Target, an EthD family reductase from Alphaproteobacteria: MARMVIIYRKPADVEAFERHYFETHVPLVRKIPGFRKYEISRGPVAVLAGSPDVHLVATVYFDDFEAMKRGFASPEGQAAGADRRIYAPDDSGVQIFAFDDHAV

Starting antibody Fv (VH and VL, each numbered sequentially): VH: EVQLVQSGAEVKKPGSSVKVSCKASGYTFYSSSLSWVRQAPGQGLEWMGVIIIFFDAPNYAQKFQGRVTITADESTSTAYMELSSLRSEDTAVYYCARDATWGGPIFDYWGQGTLVTVSS VL: NFMLTQPHSVSESPGKTVTISCTRSSGDDYVVLFQWYQQRPGSAPTTVIYENKKRPSGVPDRFSGSIDSSSNSASLTISGLKTEDEADYYCQSTGLLPTDVVFGGGTKLTVL

Folding the sequences together gives this model.
Amino acid sequence: MARMVIIYRKPADVEAFERHYFETHVPLVRKIPGFRKYEISRGPVAVLAGSPDVHLVATVYFDDFEAMKRGFASPEGQAAGADRRIYAPDDSGVQIFAFDDHAV
Amino acid sequence: EVQLVQSGAEVKKPGSSVKVSCKASGYTFYSSSLSWVRQAPGQGLEWMGVIIIFFDAPNYAQKFQGRVTITADESTSTAYMELSSLRSEDTAVYYCARDATWGGPIFDYWGQGTLVTVSS
Amino acid sequence: NFMLTQPHSVSESPGKTVTISCTRSSGDDYVVLFQWYQQRPGSAPTTVIYENKKRPSGVPDRFSGSIDSSSNSASLTISGLKTEDEADYYCQSTGLLPTDVVFGGGTKLTVL
């Protein structure tokens, strides 16, 4: 299984971020073909070490990297990626990771 | 140091195709997007399209849809732009440009440009 | 689809300040980001301002960017003009879709 993990730092306008994220961005992500699960952090995020403020952590799951690439290459995937610039326009305010699960 | 090194100048006949390469170095190739921008003699900049390399996801300006193909080869850190059905108005300098931001077209590094001349 | 309108040319004397405008033909409900590129004759463009007012490393602080949401516009301001600033300057912006990348027509800056 593969995932994309998105870490949002605290936005300048939390209310505007939350409104757009849940009303617009979440529905767009749910249209991406091939996604299996979409989870977000609930309430404040405790930072136990490392970088300061984190506002929201989102995880989107796919069967594998190829499913993730097909999903994000689609028109729906591209629309979701472009929508992020609206509610999180500052690149220093977001980190995006993509990886496969590795059995240990 | 980030570098984008493009293939050399080309002279083409109308109706043919051209394929320009852009070899990237000094950064992680898949973590960025690469756009193609052209400039006709004495004219401004015109965006042609982009490839989001990690997703192998090209997008094209509507004007070029159907004539342009943008690809990338991760094993050689090289992007390609192919323009088909060439006309004299396609004579321009073609630039590749790196977008350092995932999902946004903010070009931080540019290739040196490739002159493509279309003449009979 | 939208357009970015710039003046065709501007001129000013060395040591003075110049401002180049960029007006977007339509407003949207979302945050609009503007970039500015400098192109000297015979050279590839280089970035002087990104994300409205940020300077890349190596760009002098006499280059500054600003926006005016009420007029749907951006401005590049160059203070302490030097003859090496003589170039073409392009603004650039984007819409919601990745296919909505637009450049302005360019402004020729002459330093006299």

All structures and outcomes here are computed predictions, not experimental measurements.

## Design 1: VL G95N

Problem: VL Gly95, in CDR-L3, has no stable contact with the target. What does asparagine do here?

Solution: The modelled interface improves, and G95N enters the parent sequence, the best design so far. Asn95 forms no stable contact either, but VL Leu96, VL Leu97 and VH Thr101 now meet target Ala82, Ala79 and Arg85, respectively. This suggests an indirect effect on loop shape.

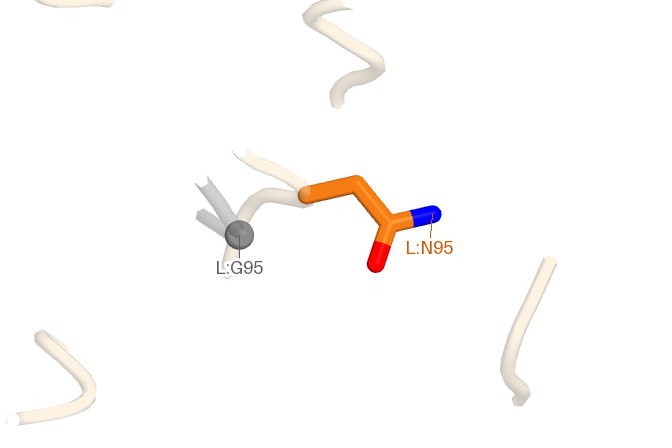
VL G95N, with the old residue gray and the new orange; target residues, otherwise blue, are too distant to appear. Each close-up shows one of several predicted models, with close polar atoms joined by dashes; a bond that most other predictions lack is treated as absent in the text.

## Design 2: VL L97H

Problem: VL Leu97, in CDR-L3, rests against target Ala79. How does histidine compare?

Solution: Predicted binding is about the same, so the parent sequence stands. His97 keeps Ala79 and also reaches target Leu28, an extra contact with no evident benefit.

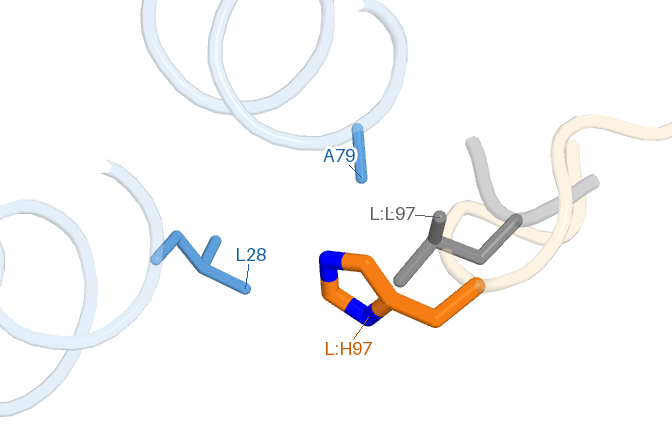
VL L97H beside target Leu28 and Ala79.

## Design 3: VH F55T

Problem: VH Phe55, in CDR-H2, lies against target Met4, Met68, Lys69 and Phe72. What follows from the smaller, polar threonine?

Solution: The modelled interface holds level, and Phe55 stays. Thr55 touches target Phe72 and Ala73. Elsewhere some packing is lost, but gains include a backbone hydrogen bond from VH Gly104 to target Arg85 and a salt bridge from VL Lys54 to target Asp91. These may offset the missing ring.

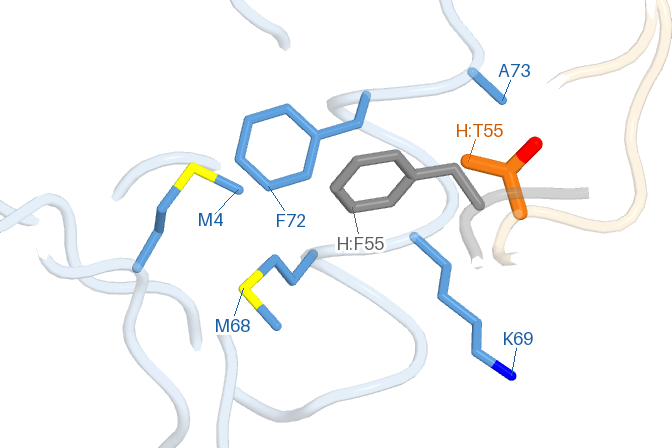
VH F55T with target Met4, Met68, Lys69, Phe72 and Ala73.

## Design 4: VL Y30H

Problem: VL Tyr30, in CDR-L1, contacts target Ile86. Does switching to histidine matter?

Solution: Predicted binding hardly moves, and the parent sequence keeps tyrosine. His30 only grazes target Leu28, suggesting that the Ile86 contact contributes little at this stage.

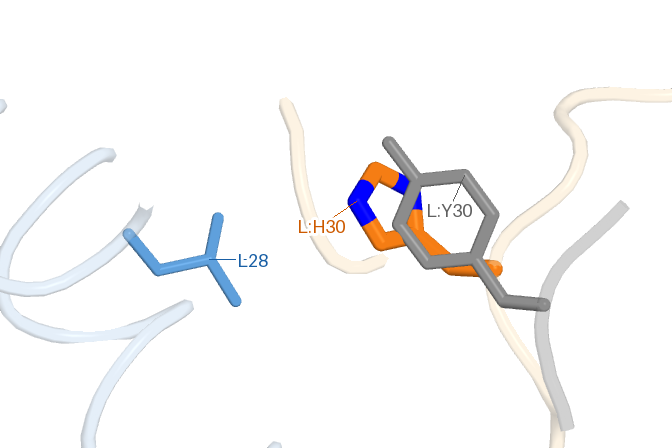
VL Y30H near target Leu28, with the old binder overlaid on the new pose.

## Design 5: VH P58T and P105V

Problem: VH Pro58, in CDR-H2, brushes target Gln78, while VH Pro105, in CDR-H3, has no consistent partner. What happens when they become threonine and valine?

Solution: Together they are predicted to boost binding, and both are carried forward. Their own contacts are unchanged, but VH Thr101 gains a hydrogen bond to target Asp90, and VH Phe55 loses target Met68. Removing rigid prolines may let the loops settle differently, though neither substitution can be credited alone.

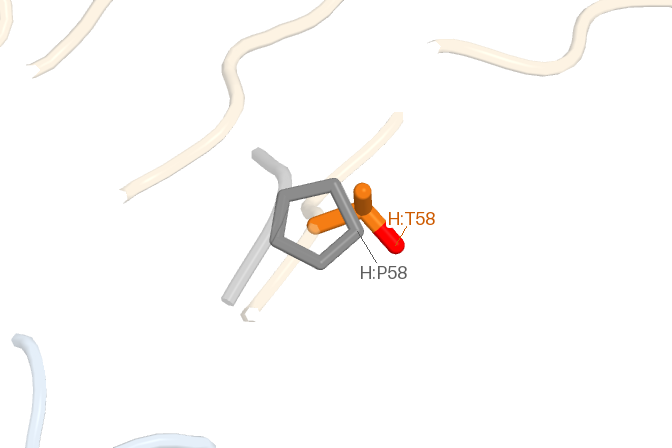
VH P58T, with no target residue near enough to draw.

## Design 6: VH F55M

Problem: VH Phe55 now touches target Met4, Lys69 and Phe72. How does flexible, hydrophobic methionine fare?

Solution: The modelled interface deteriorates sharply, and F55M is dropped. The model finds no reliable placement, so contacts cannot explain the result.

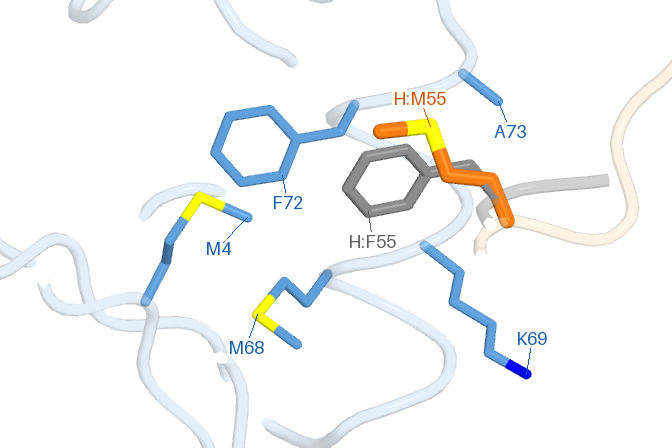
VH F55M with target Met4, Met68, Lys69, Phe72 and Ala73.

## Design 7: VH F55Y

Problem: Tyrosine adds a hydroxyl to the VH Phe55 ring, which sits against target Met4, Lys69 and Phe72. What is its effect?

Solution: F55Y is predicted to diminish binding greatly and is discarded. Tyr55 keeps those partners and adds target Ala73, but VH Thr101 loses its hydrogen bond to target Asp90. Since threonine is tolerated in design 3, polarity alone seems an unlikely cause. A hydroxyl at the ring's tip may be hard to accommodate.

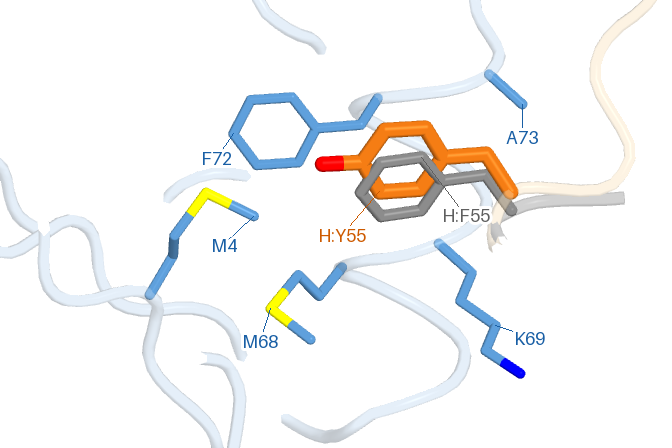
VH F55Y with target Met4, Met68, Lys69, Phe72 and Ala73.

## Design 8: VL L97P

Problem: VL Leu97 now lies along target Pro75, Glu76 and Ala79. What does proline change?

Solution: The modelled interface improves, so L97P joins the parent sequence. Pro97 retains Pro75 and Ala79, and VL Pro98 gains target Gln78, although VL Val31 loses target Ile86. Adjacent prolines may stiffen CDR-L3 in a shape that suits this helix.

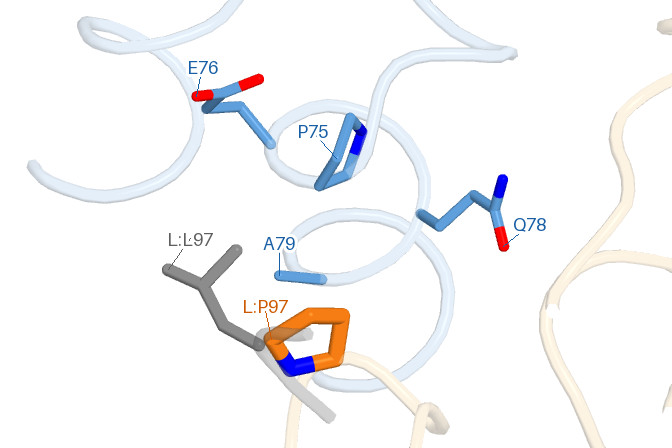
VL L97P beside target Pro75, Glu76, Gln78 and Ala79.

## Design 9: VL L33Q

Problem: VL Leu33, in CDR-L1, makes a hydrophobic contact with target Ile86. How does polar glutamine compare?

Solution: L33Q is predicted to boost binding and is kept. Gln33 still meets Ile86, VL Val31 regains it, and VL Tyr30 now packs against target Asp83. The salt bridge from VL Glu51 to target Arg85 disappears, as does the contact between VL Leu96 and target Ala82. Better seating of CDR-L1 may outweigh these losses.

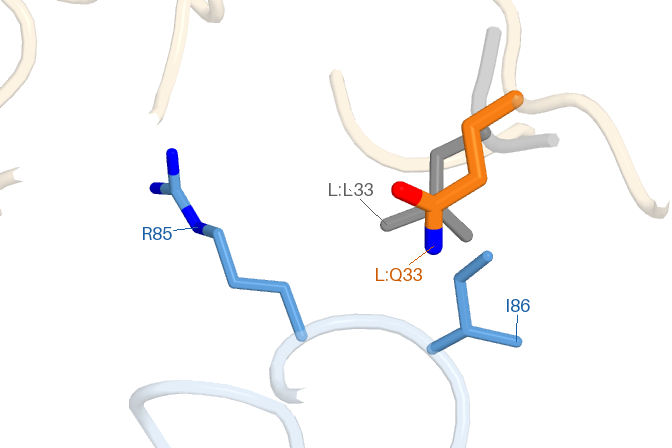
VL L33Q beside target Arg85 and Ile86.

## Design 10: VL Y30R

Problem: VL Tyr30 now contacts target Thr24, Asp83 and Ile86, hydrogen bonding to Asp83. What does positively charged arginine bring?

Solution: The modelled interface deteriorates severely, and tyrosine stays. Arg30 finds no lasting partner despite the nearby aspartate, and the VH hydrogen bonds to target Gln78 and Asp90 vanish. Opposite charge apparently cannot replace the fitted ring.

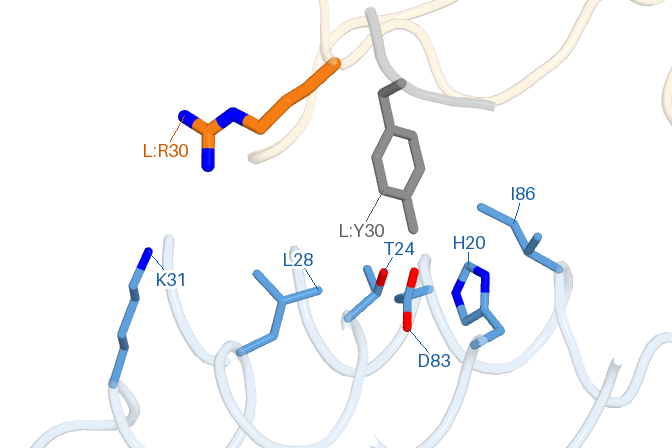
VL Y30R with target His20, Thr24, Leu28, Lys31, Asp83 and Ile86.

## Design 11: VH G104S

Problem: VH Gly104, in CDR-H3, skims target Arg85. What follows from adding serine's small side chain?

Solution: Predicted binding diminishes steeply, so glycine remains. Ser104 presses against Arg85, which trades its salt bridge with VH Asp99 for one with VL Glu51. VH Phe54 and Phe55 lose target Lys69 and Ala73, respectively. The added bulk may displace the arginine and shift the wider fit.

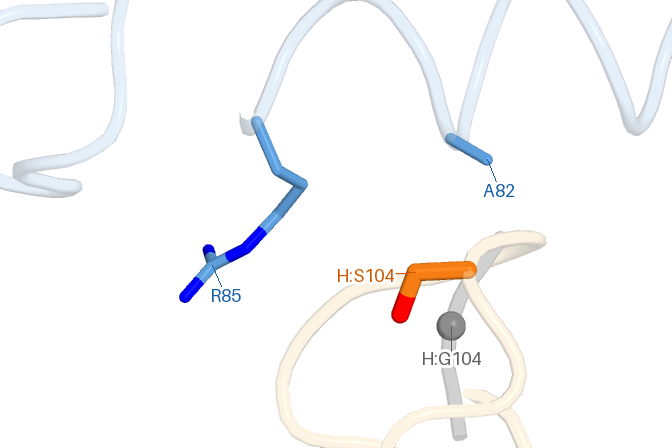
VH G104S beside target Ala82 and Arg85.

## Design 12: VH F54K

Problem: VH Phe54, in CDR-H2, rests on target Phe65, Lys69 and Ala98. How does lysine fare?

Solution: The modelled interface deteriorates greatly, and F54K is set aside. No dependable pose emerges, so any explanation is tentative, but a positive charge probably suits neither the hydrophobic patch nor Lys69.

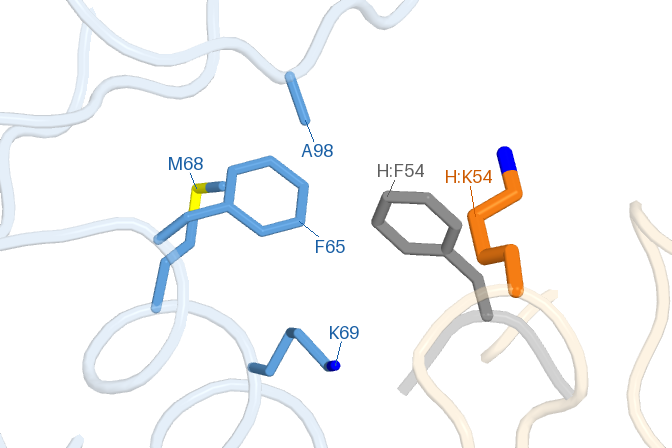
VH F54K with target Phe65, Met68, Lys69 and Ala98.

## Design 13: VL Y30Q and P97Q

Problem: VL Tyr30 engages target Thr24, Asp83 and Ile86, while VL Pro97 touches target Pro75 and Ala79. What if both become glutamine?

Solution: The pair is predicted to diminish binding sharply, and neither is kept. Gln30 holds no stable contact, and Gln97 only brushes target Leu28 and Ala79. Lost packing is a plausible cause, but the two effects cannot be separated.

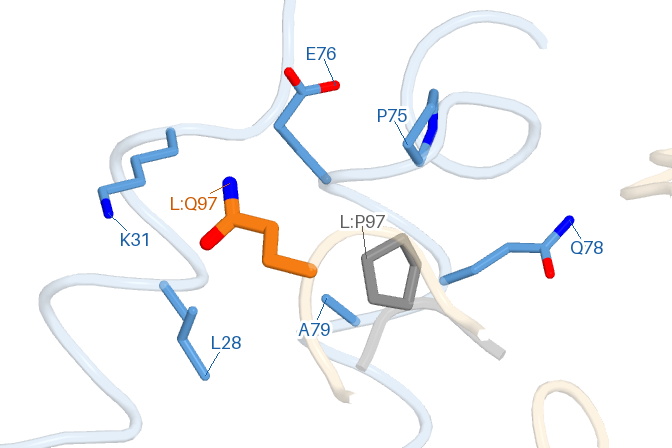
VL P97Q with target Leu28, Lys31, Pro75, Glu76, Gln78 and Ala79.

## Design 14: VL E51D

Problem: VL Glu51, in CDR-L2, sits near target Asp90, another negative charge. What does the shorter aspartate do?

Solution: The modelled interface deteriorates markedly, leaving the parent sequence unchanged. Asp51 is no longer close to Asp90 and merely grazes target Arg85 and Pro89. VH Thr101 loses its hydrogen bond to Asp90, and VH Phe55 loses target Ala73. These disturbances may outweigh any relief of repulsion.

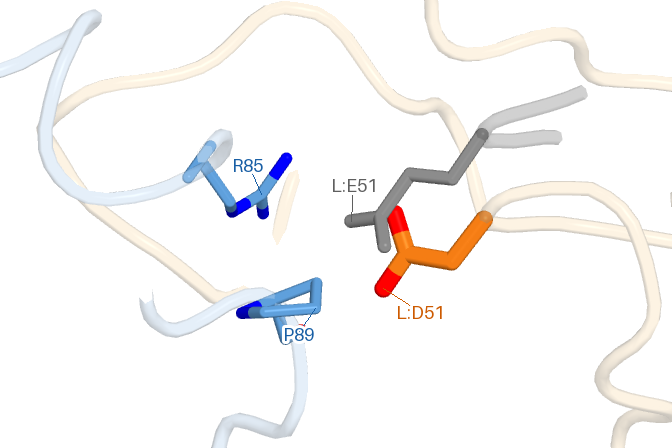
VL E51D near target Arg85 and Pro89.

## Design 15: VL Y30N

Problem: VL Tyr30 lies against target Thr24 and Ile86 and hydrogen bonds to target Asp83. How does asparagine, a smaller hydrogen bond donor, compare?

Solution: Y30N is predicted to diminish binding greatly and is dropped. Asn30 has no consistent partner, and VH Thr101 loses target Asp90. Histidine's neutral result in design 4 precedes the Asp83 contact, so tyrosine may matter more once it is fully engaged.

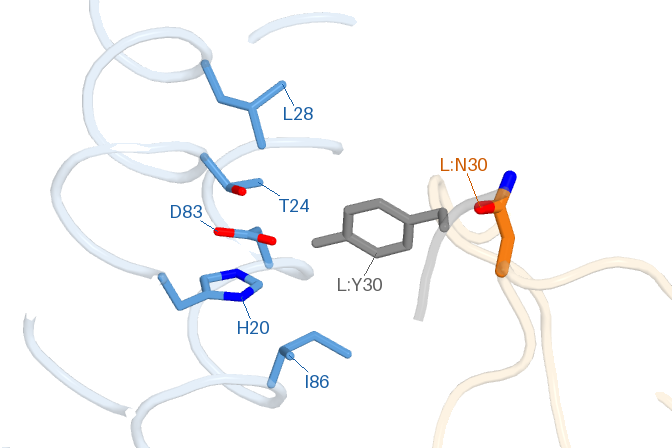
VL Y30N with target His20, Thr24, Leu28, Asp83 and Ile86.

## What the target favors

The best is design 9, carrying VH P58T and P105V with VL L33Q, G95N and L97P. Its modelled interface is confidently predicted and greatly improved over the start.

Final sequence: VH: EVQLVQSGAEVKKPGSSVKVSCKASGYTFYSSSLSWVRQAPGQGLEWMGVIIIFFDATNYAQKFQGRVTITADESTSTAYMELSSLRSEDTAVYYCARDATWGGVIFDYWGQGTLVTVSS VL: NFMLTQPHSVSESPGKTVTISCTRSSGDDYVVQFQWYQQRPGSAPTTVIYENKKRPSGVPDRFSGSIDSSSNSASLTISGLKTEDEADYYCQSTNLPPTDVVFGGGTKLTVL

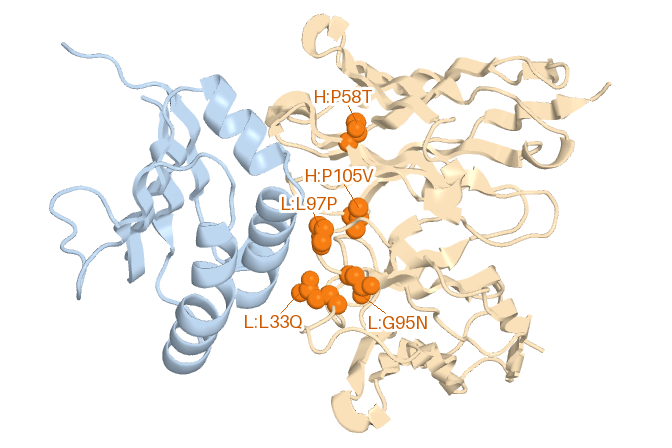
The final complex, with the target pale blue, the binder pale orange and the substituted side chains as orange spheres.

In VH, the predictions favor Phe54 against target Phe65, Lys69 and Ala98, and Phe55 against target Met4, Lys69, Phe72 and Ala73, although threonine at 55 is tolerated in an earlier parent sequence. VH Trp102 shares the Met4 and Phe72 patch. Polar links join VH Asn59 to target Gln78, VH Asp99 to target Arg85, VH Thr101 to target Arg85 and Asp90, and VL Lys54 to target Asp91. These five binder residues are not tested by substitution.

In VL, the predictions favor Tyr30 at target Asp83, Val31 and Gln33 around target Ile86, and compact Pro97 against target Pro75 and Ala79. VL Asn95 and the VH Thr58 and Val105 pair appear to help indirectly.

The models argue against lysine at VH 54, methionine or tyrosine at VH 55, serine in place of VH Gly104, and shortening VL Glu51 to aspartate. They also disfavor arginine or asparagine in place of an engaged VL Tyr30, and glutamine at VL 30 and 97 together.